The target was an HK97 gp10 family phage protein from Microbacteriaceae.

Target sequence: MAQTSGWRGDEFAKLSAVGAASGLTKAAEFLRGQSVPLVPVDRGDLEDSASVQPATVSDLEATVSYDTPYAVIQHERLDFHHSEGQAKYLEGPLEENRGTLQELIATEVRRATGG

Starting minibinder sequence: QRRRRRRLRRLLEEALERARRRREERRRRGPAEAAEFPDGFHLVLDPELNEDGSVELYAEPVPAQ

Co-folded model of the target and the binder:
């Protein structure tokens, strides 16, 4: 089952892109879940403001969004100018979970292509 | 078999190249300043897919526009 011998080339490439988009979206959802507890300014408002924009097959980008300026302002005052980057509370979970996120995407590509 | 597998990923590689170009454009602007995040920000995630099936993931923050 490593390869679906009945598939045409353009269909396999399209399914691979579908899998990558799905996996990237799931990785974004996972990262959001790991990031939210690290930004506990206003758990109700911040948690509700966090959202994921899914990836598409033509634009393999997903986004995790925080729509409140308070999350940004607090992060910038604590770490932005002197110790780390403004995305530390997102970059930290990314670094800690890099392998998991990358495997999530790889798994979805395999699943979409029958592998 | 390896040739067929690589050929079948051609459309995926083009999508990855588009994502890479957008990432490079964002980086040429440099790190975002605080004034560029008036309504929050979002983290843009995009991947590289290697021939062996492994994935490299890139992420960087951009202003929510």
């Amino acid at each position: 089952m490593a390869q679906t011998s009945g598939w045409r080339g353009d269909e396999f490439a399209k399914l691979s892109a579908v899998g990558a988009a799905s996996g990237l979206t799931k990785a974004a959802e996972f990262l959001r879940g790991q990031s939210v507890p690290l930004v506990p300014v206003d758990r109700g408002d911040l948690e509700d403001s966090a959202s994921v924009q899914p990836a598409t097959v033509s634009d393999l980008e997903a986004t995790v969004s925080y729509d409140t300026p308070y999350a940004v302002i607090q992060h910038e005052r604590l770490d932005f100018h002197h110790s780390e980057g403004q995305a530390k509370y997102l970059e930290g979970p990314l670094e800690e979970n890099r392998g998991t996120l990358q495997e999530l995407i790889a798994t979805e590509v395999r699943r979409a292509t029958g592998g | 078999q390896r040739r067929r597998r690589r050929r079948l990923r051609r459309l995926l590689e083009e999508a990855l190249e588009r994502a890479r170009r957008r990432r490079e454009e964002r980086r040429r602007r440099g790190p975002a300043e605080a004034a560029e995040f008036p309504d929050g920000f979002h983290l843009v995630l995009d991947p590289e897919l290697n021939e062996d099936g492994s994935v490299e993931l890139y992420a960087e923050p951009v202003p929510a526009q």

All structures and binding outcomes here are computed predictions, with no experimental measurements behind them.

## Mutant 1: L43Y, E56N

The L43Y/E56N mutant seemed, by prediction, to bind about as strongly as the starting design, which remained the template. On the binder's first strand, L43 had made a backbone hydrogen bond with target V64 and rested against target L90. Tyrosine kept both and also reached target E91 and L94, suggesting room for a larger side chain. Binder position 56 only grazed target Q102, before and after.

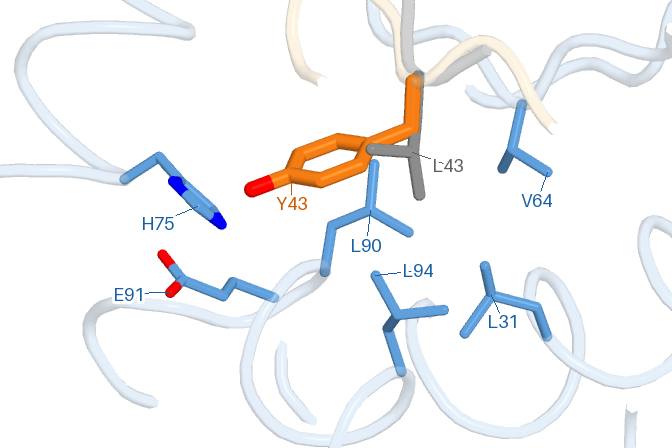
L43Y near target V64, L90, E91 and L94, with the old side chain gray, the new one orange and target residues blue. In every panel, a dashed line is a polar contact in that particular model; the description keeps to bonds found in a majority of the models.

## Mutant 2: R5S, A15Y, G40V

R5S, A15Y and G40V rendered the binder far less potent in the prediction, and no reliable complex emerged. In the template's first helix, R5 had no lasting contact and A15 sat against target L60, while its loop residue G40 skimmed the target around Y66 to P69. Tyrosine may have crowded L60, or valine may have restricted a turn that needed glycine.

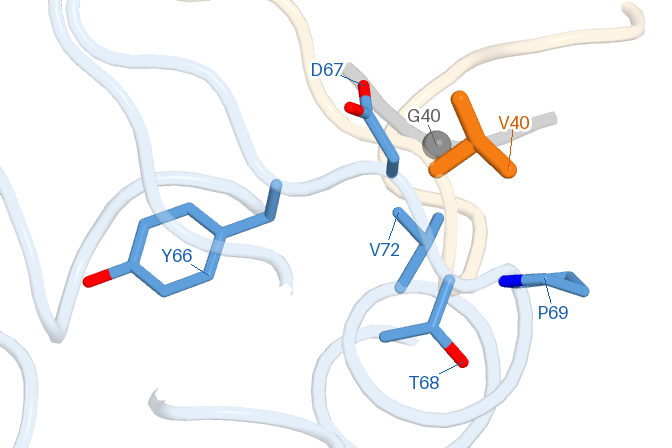
G40V laid onto the template's pose, beside target Y66, D67, T68 and P69.

## Mutant 3: D39N, L43G

With D39N and L43G, predicted binding was far looser, again without a trustworthy pose. The binder's D39, in a loop, had only brushed target D67 and T68. L43G was the likelier culprit, since glycine removes the side chain that covered target L90 and also tends to destabilize strands.

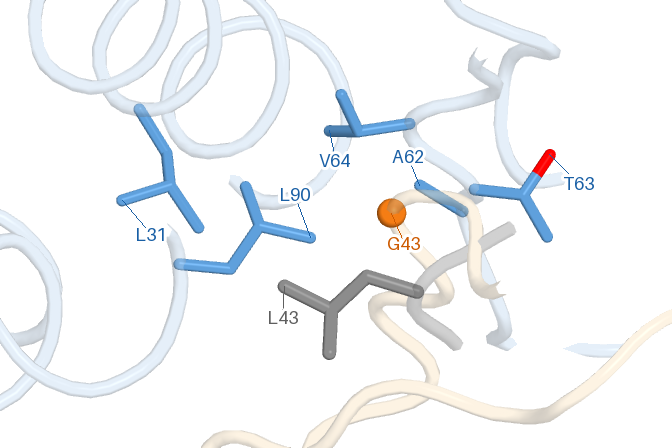
L43G laid onto the template's pose, near target L31, V64 and L90.

## Mutant 4: L11K, L16N

The L11K/L16N mutant was predicted to bind far less strongly than the template and could not be placed with confidence. Both leucines belonged to the binder's first helix, with L11 touching target A13 and L16 touching target L60. Charged or polar replacements plausibly suited those nonpolar partners poorly.

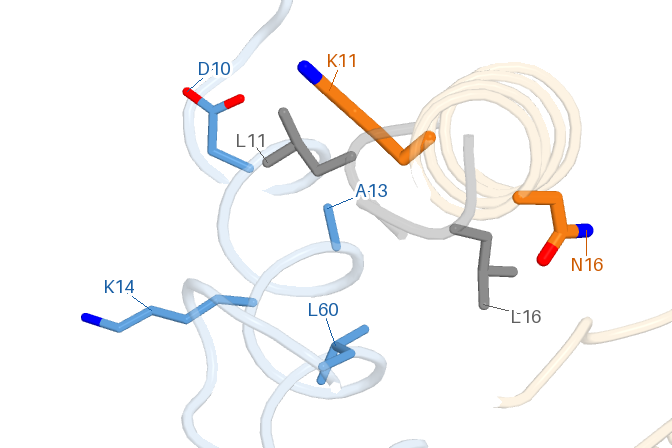
L11K and L16N with target A13, K14 and L60.

## Mutant 5: V55L, L57R

V55L and L57R made the binder less potent in the model. On its second strand, V55 had nestled against target Q102, I105 and A106, and L57 against target L101 and Q102, both adding backbone hydrogen bonds. The pose shifted, and neither replacement held a steady contact. Arginine was probably a poor match for this largely nonpolar helix face, especially near the target's positive R98, though V55L may have contributed.

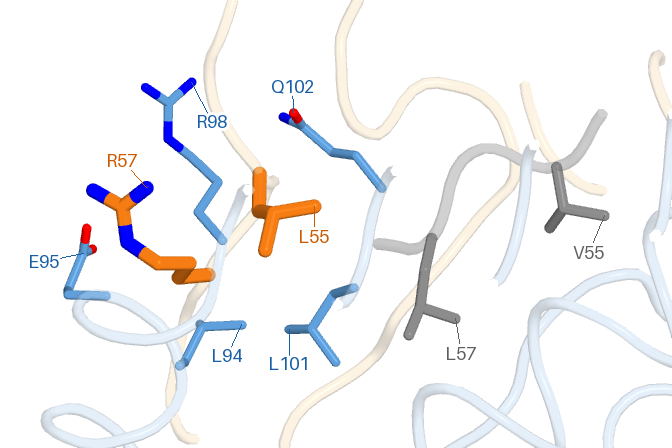
L57R and V55L, with the old binder laid onto the new pose, near target R98, L101 and Q102.

## Mutant 6: A19L, R22K

As for A19L with R22K, modelled binding was much like the template's, so neither was kept. In the binder's first helix, L19 reached target L60 and E61, where alanine had only skimmed L60. K22 preserved the salt bridge to target E61 but lost arginine's packing there. Binder L16 also let go of target L60, so gains and losses may have cancelled.

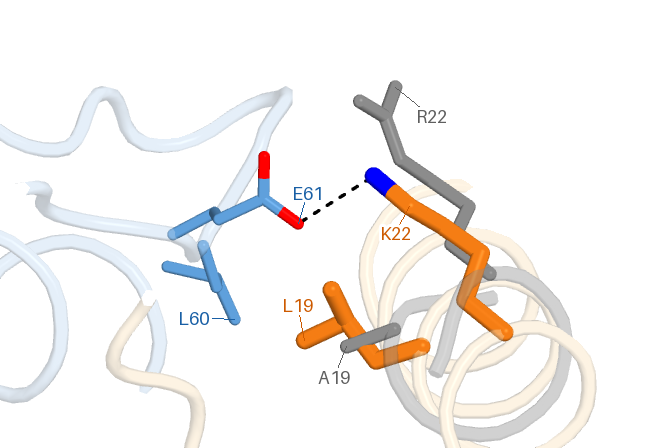
R22K and A19L beside target L60 and E61.

## Mutant 7: R18A, R22E, L45K

The R18A/R22E/L45K mutant appeared to bind far less strongly, with no dependable pose predicted. Each mutation threatened something. R18A removed a hydrogen bond to the backbone of target S58, R22E put a negative charge opposite target E61, and L45K brought a charge to the first-strand position that had contacted target A28 and L31. Their shares of the loss could not be separated.

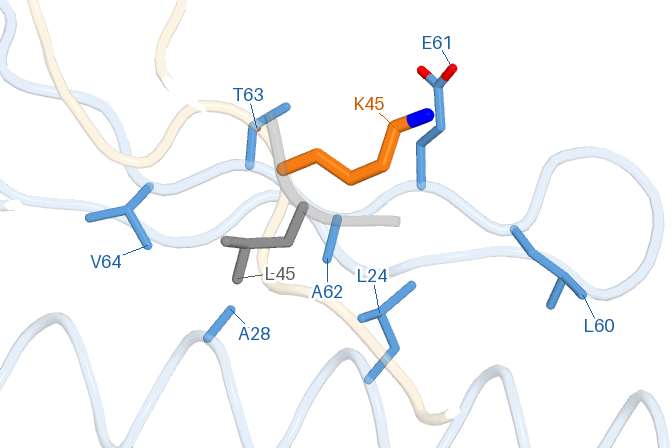
L45K laid onto the template's pose, near target L24, A28 and A62.

## Mutant 8: P38R, P61I

P38R and P61I rendered the binder more potent in the prediction, and this mutant became the template. R38, in the binder's short second helix, lightly touched target T68 and P69, where proline had grazed only P69. On the second strand, P61 had no steady partner, while I61 brushed target H75, E76 and E91. Such faint contacts explained little. Replacing proline restores a backbone NH, so a better-formed strand was one possibility.

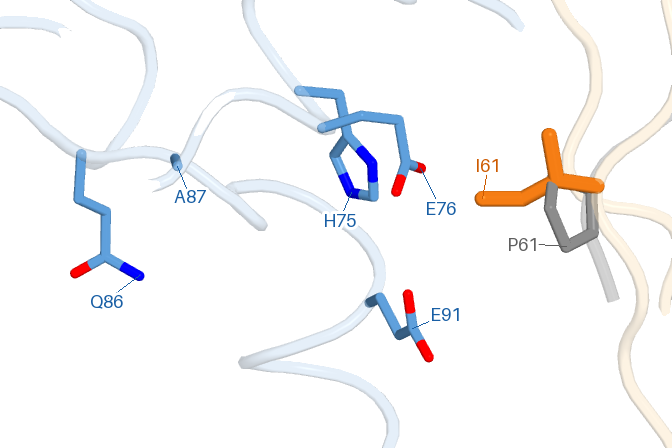
P61I near target H75, E76 and E91.

## Mutant 9: L16N, D39N, V44I

The combination of L16N, D39N and V44I gave looser predicted binding. On the binder's first strand, I44 met target E61 and T63 just as valine had, and N39 stayed peripheral. N16 lost the contact with target L60, and neighboring binder residues L12 and A15 lost theirs with target A17 and L60. That pointed toward L16N unseating the helix.

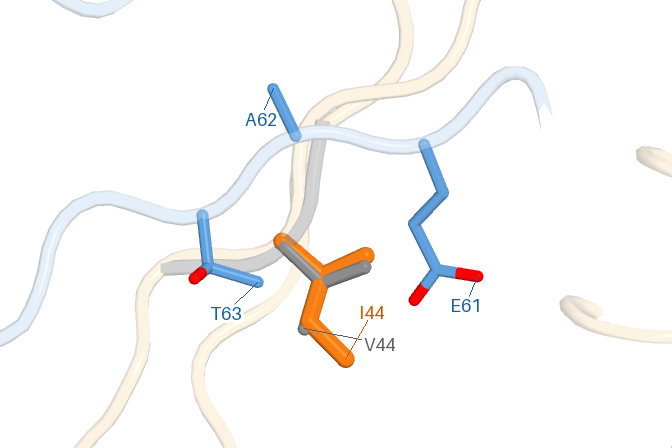
V44I beside target E61, A62 and T63.

## Mutant 10: D39N, H42K, P47M

The D39N/H42K/P47M mutant was predicted to bind more strongly and took over as the template. On the binder's first strand, P47 had touched target L24 and L60, whereas M47 stretched across target A20, L24 and I105. A long, flexible, nonpolar side chain plausibly suited this patch between helices. K42 added target T63 to histidine's contact with S65, and N39 remained at the edge. No mutation could take sole credit, but D39N now looked an unlikely cause of the earlier losses.

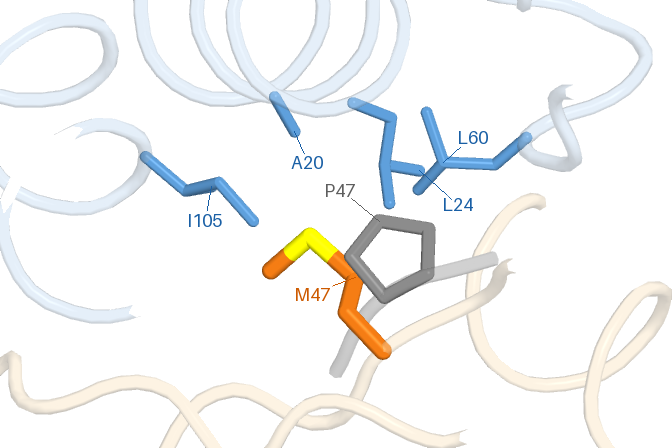
P47M among target A20, L24, L60 and I105.

## Mutant 11: L16G, E33F, A34Q

L16G, E33F and A34Q left the binder far less potent in the model, and it docked differently. Binder G16 no longer held target L60, and Q34 lost alanine's faint touch on target E76. The binder's loop position 33, previously free, met target Q102 as phenylalanine. Glycine may have both removed a nonpolar anchor and loosened the first helix.

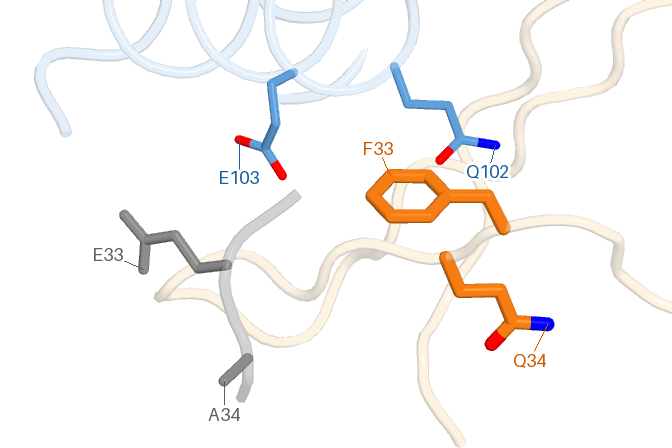
E33F and A34Q, with the old binder laid onto the new pose, and target Q102 and E103.

## Mutant 12: L49F, L57M

For L49F with L57M, computed binding was tighter, and both went into the template. Binder L49, on the first strand, had no steady partner, but F49 reached target S16 and V109. M57 lay along target R98, L101, Q102 and I105, giving up leucine's contact with target L94 and its backbone hydrogen bonds. Broader nonpolar coverage of the target's helices likely outweighed those losses and that of the salt bridge between binder R26 and target E61.

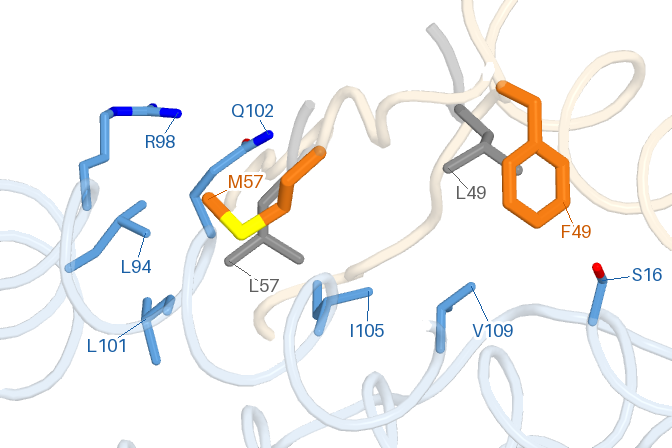
L57M and L49F with target S16, R98, L101, Q102, I105 and V109.

## Mutant 13: R5F, A34P

The R5F/A34P mutant seemed to bind about as strongly as the template in the prediction and was not adopted. Near the binder's N-terminus, F5 touched target G9 as well as D10, which arginine had already reached. Binder position 34 had no lasting contact either way. Extra contact at this fringe apparently added little.

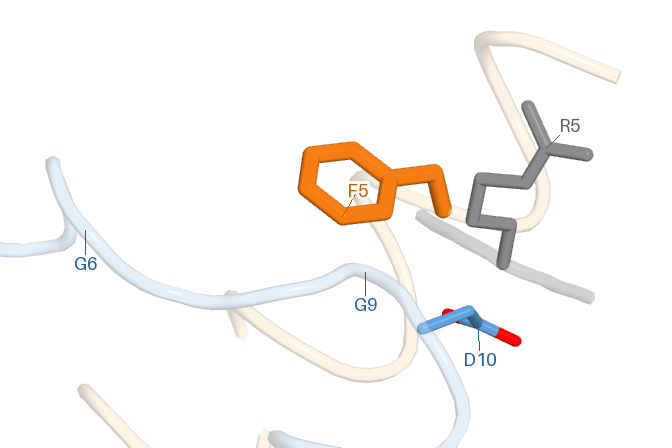
R5F near target G6, G9 and D10.

## Mutant 14: G40N, L43I, D46M

G40N, L43I and D46M made the binder far less potent by prediction. Binder I43 kept target L31 and the backbone bond to V64, but traded target L90 and L94 for Y66, which binder F41 stopped packing against. Isoleucine's branching near the backbone may have kept it from reaching where leucine and tyrosine could. Binder N40 grazed less of the target than glycine had. M46, on the first strand, replaced a like-charge pairing with target E61 by a packing contact, which evidently did not rescue the mutant.

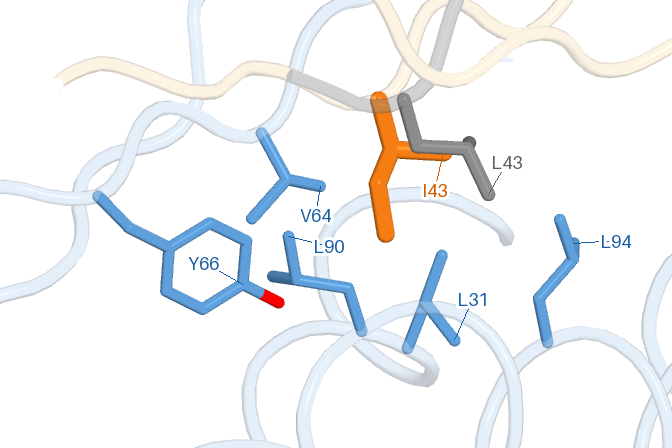
L43I among target L31, V64, Y66, L90 and L94.

## Mutant 15: F41L, E56D

With F41L and E56D, modelled binding was far looser. On the binder's first strand, F41 had lain against target Y66, A87 and L90. Leucine kept L90 and the backbone bond to Y66, but otherwise turned toward target A71, V72, H75 and Y89. Binder D56 skimmed target Q102 as before. The altered packing may have mattered, or aspartate's low strand propensity, but the contacts did not explain so large a drop.

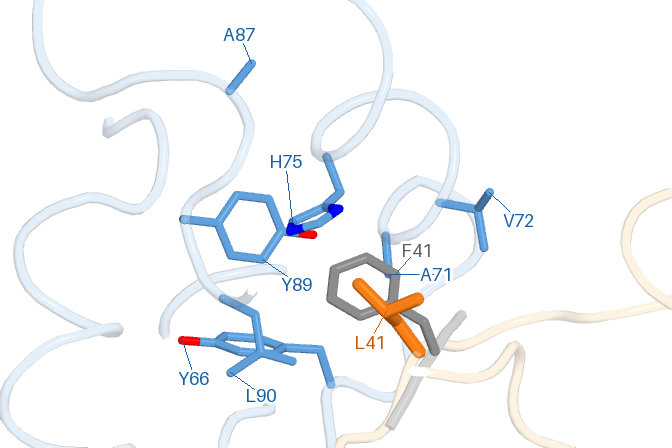
F41L near target Y66, V72, H75, Y89 and L90.

## Mutant 16: R9T, F41V, I61L

The R9T/F41V/I61L mutant was expected to bind about as strongly as the template, which stayed in place. Binder V41 kept all of phenylalanine's partners and added target Q86, so a ring seemed unnecessary there. In the first helix, T9 hydrogen-bonded to target D10, which arginine had only brushed. Binder L61 met target L90 and E91, as isoleucine did in this template.

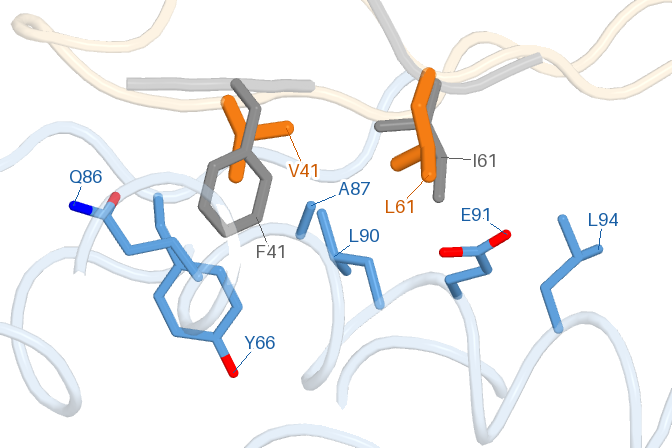
F41V and I61L with target Y66, Q86, A87, L90 and E91.

## Mutant 17: D46N, A59P, I61L

D46N, A59P and I61L rendered the binder far less potent in the prediction. Binder P59 still touched target L94 and L61 kept its partners, but the pose shifted and binder M57 lost target R98. Since I61L had just been tolerated, proline distorting the second strand was a reasonable suspect. D46N could not be excluded, although it removed the like charge near target E61.

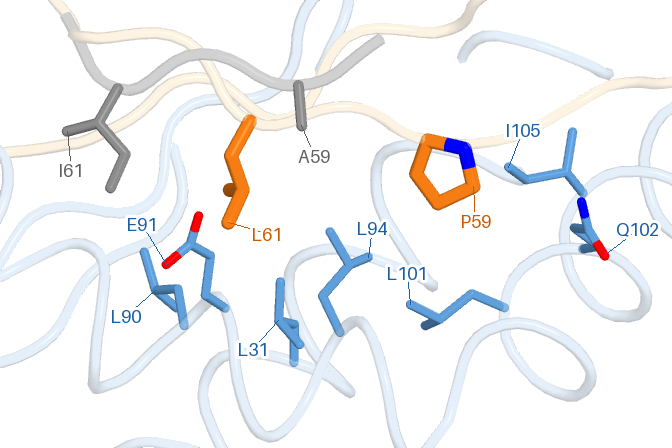
I61L and A59P, with the old binder laid onto the new pose, near target L90, E91 and L94.

## Mutant 18: R5F, A15G, F41Y

As for R5F, A15G and F41Y, predicted binding roughly matched the template's, and none was retained. Binder Y41 kept the backbone bond to target Y66 while its ring settled against target Q86, A87 and Y89. Binder G15 exchanged packing with target S58 and L60 for a backbone hydrogen bond to L60, perhaps an even trade. F5 lost arginine's contact with target D10.

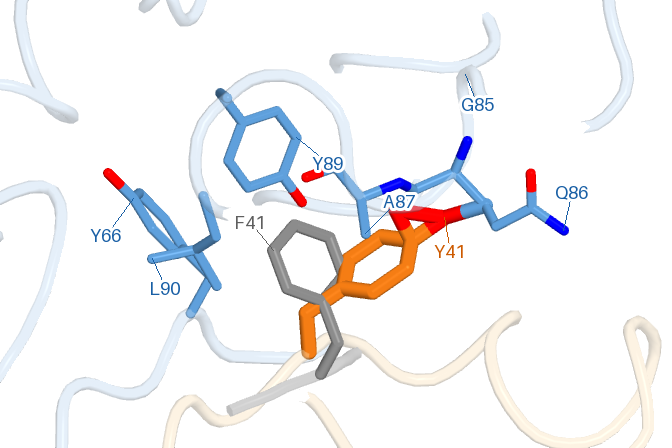
F41Y near target Y66, Q86, A87 and Y89.

## What the predictions favor

The best design was mutant 12, carrying P38R, D39N, H42K, P47M, L49F, L57M and P61I. It was predicted to bind far better than the start, with a confidently modelled interface.

Final sequence: QRRRRRRLRRLLEEALERARRRREERRRRGPAEAAEFRNGFKLVLDMEFNEDGSVEMYAEIVPAQ

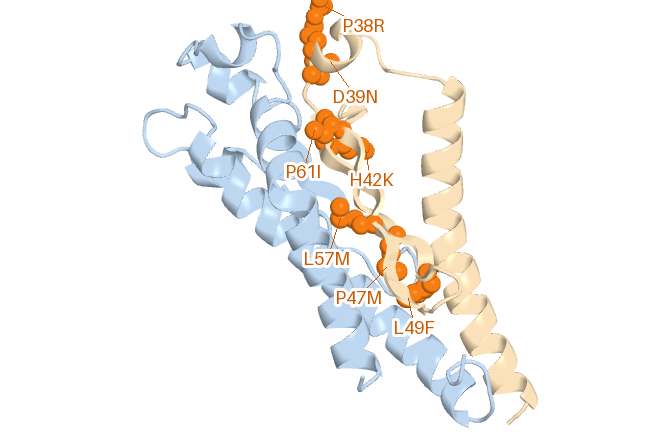
The final complex, with the target pale blue, the binder pale orange and side chains that differ from the start as orange spheres.

The predictions favored a binder strand whose positions 41, 43 and 45 paired through the backbone with target Y66, V64 and A62 and carried hydrophobic side chains. Binder 41 accepted phenylalanine, valine or tyrosine, although the leucine mutant fared badly. Position 43 suited leucine or tyrosine reaching target L90, and L45 covered target A27 and A28. Further nonpolar coverage came from binder M47 at target A20 and L24, F49 at V109, and V55, M57, A59 and I61 along the target's helical surface from L90 to A106. On the binder's first helix, the favored arrangement was a small residue at 15 and leucine at 16 beside target L60, R18 at target S58, and a positive residue at 22 facing target E61.

Because mutations always came in groups, the warnings are tentative. The predictions argued against charges at binder 11, 45 or 57, an acid at 22, tyrosine at 15, asparagine or glycine at 16, glycine or isoleucine at 43, and proline within the second strand. Every mutant that replaced binder G40 or D46 also fared far worse, so both are best left alone, despite D46's proximity to target E61.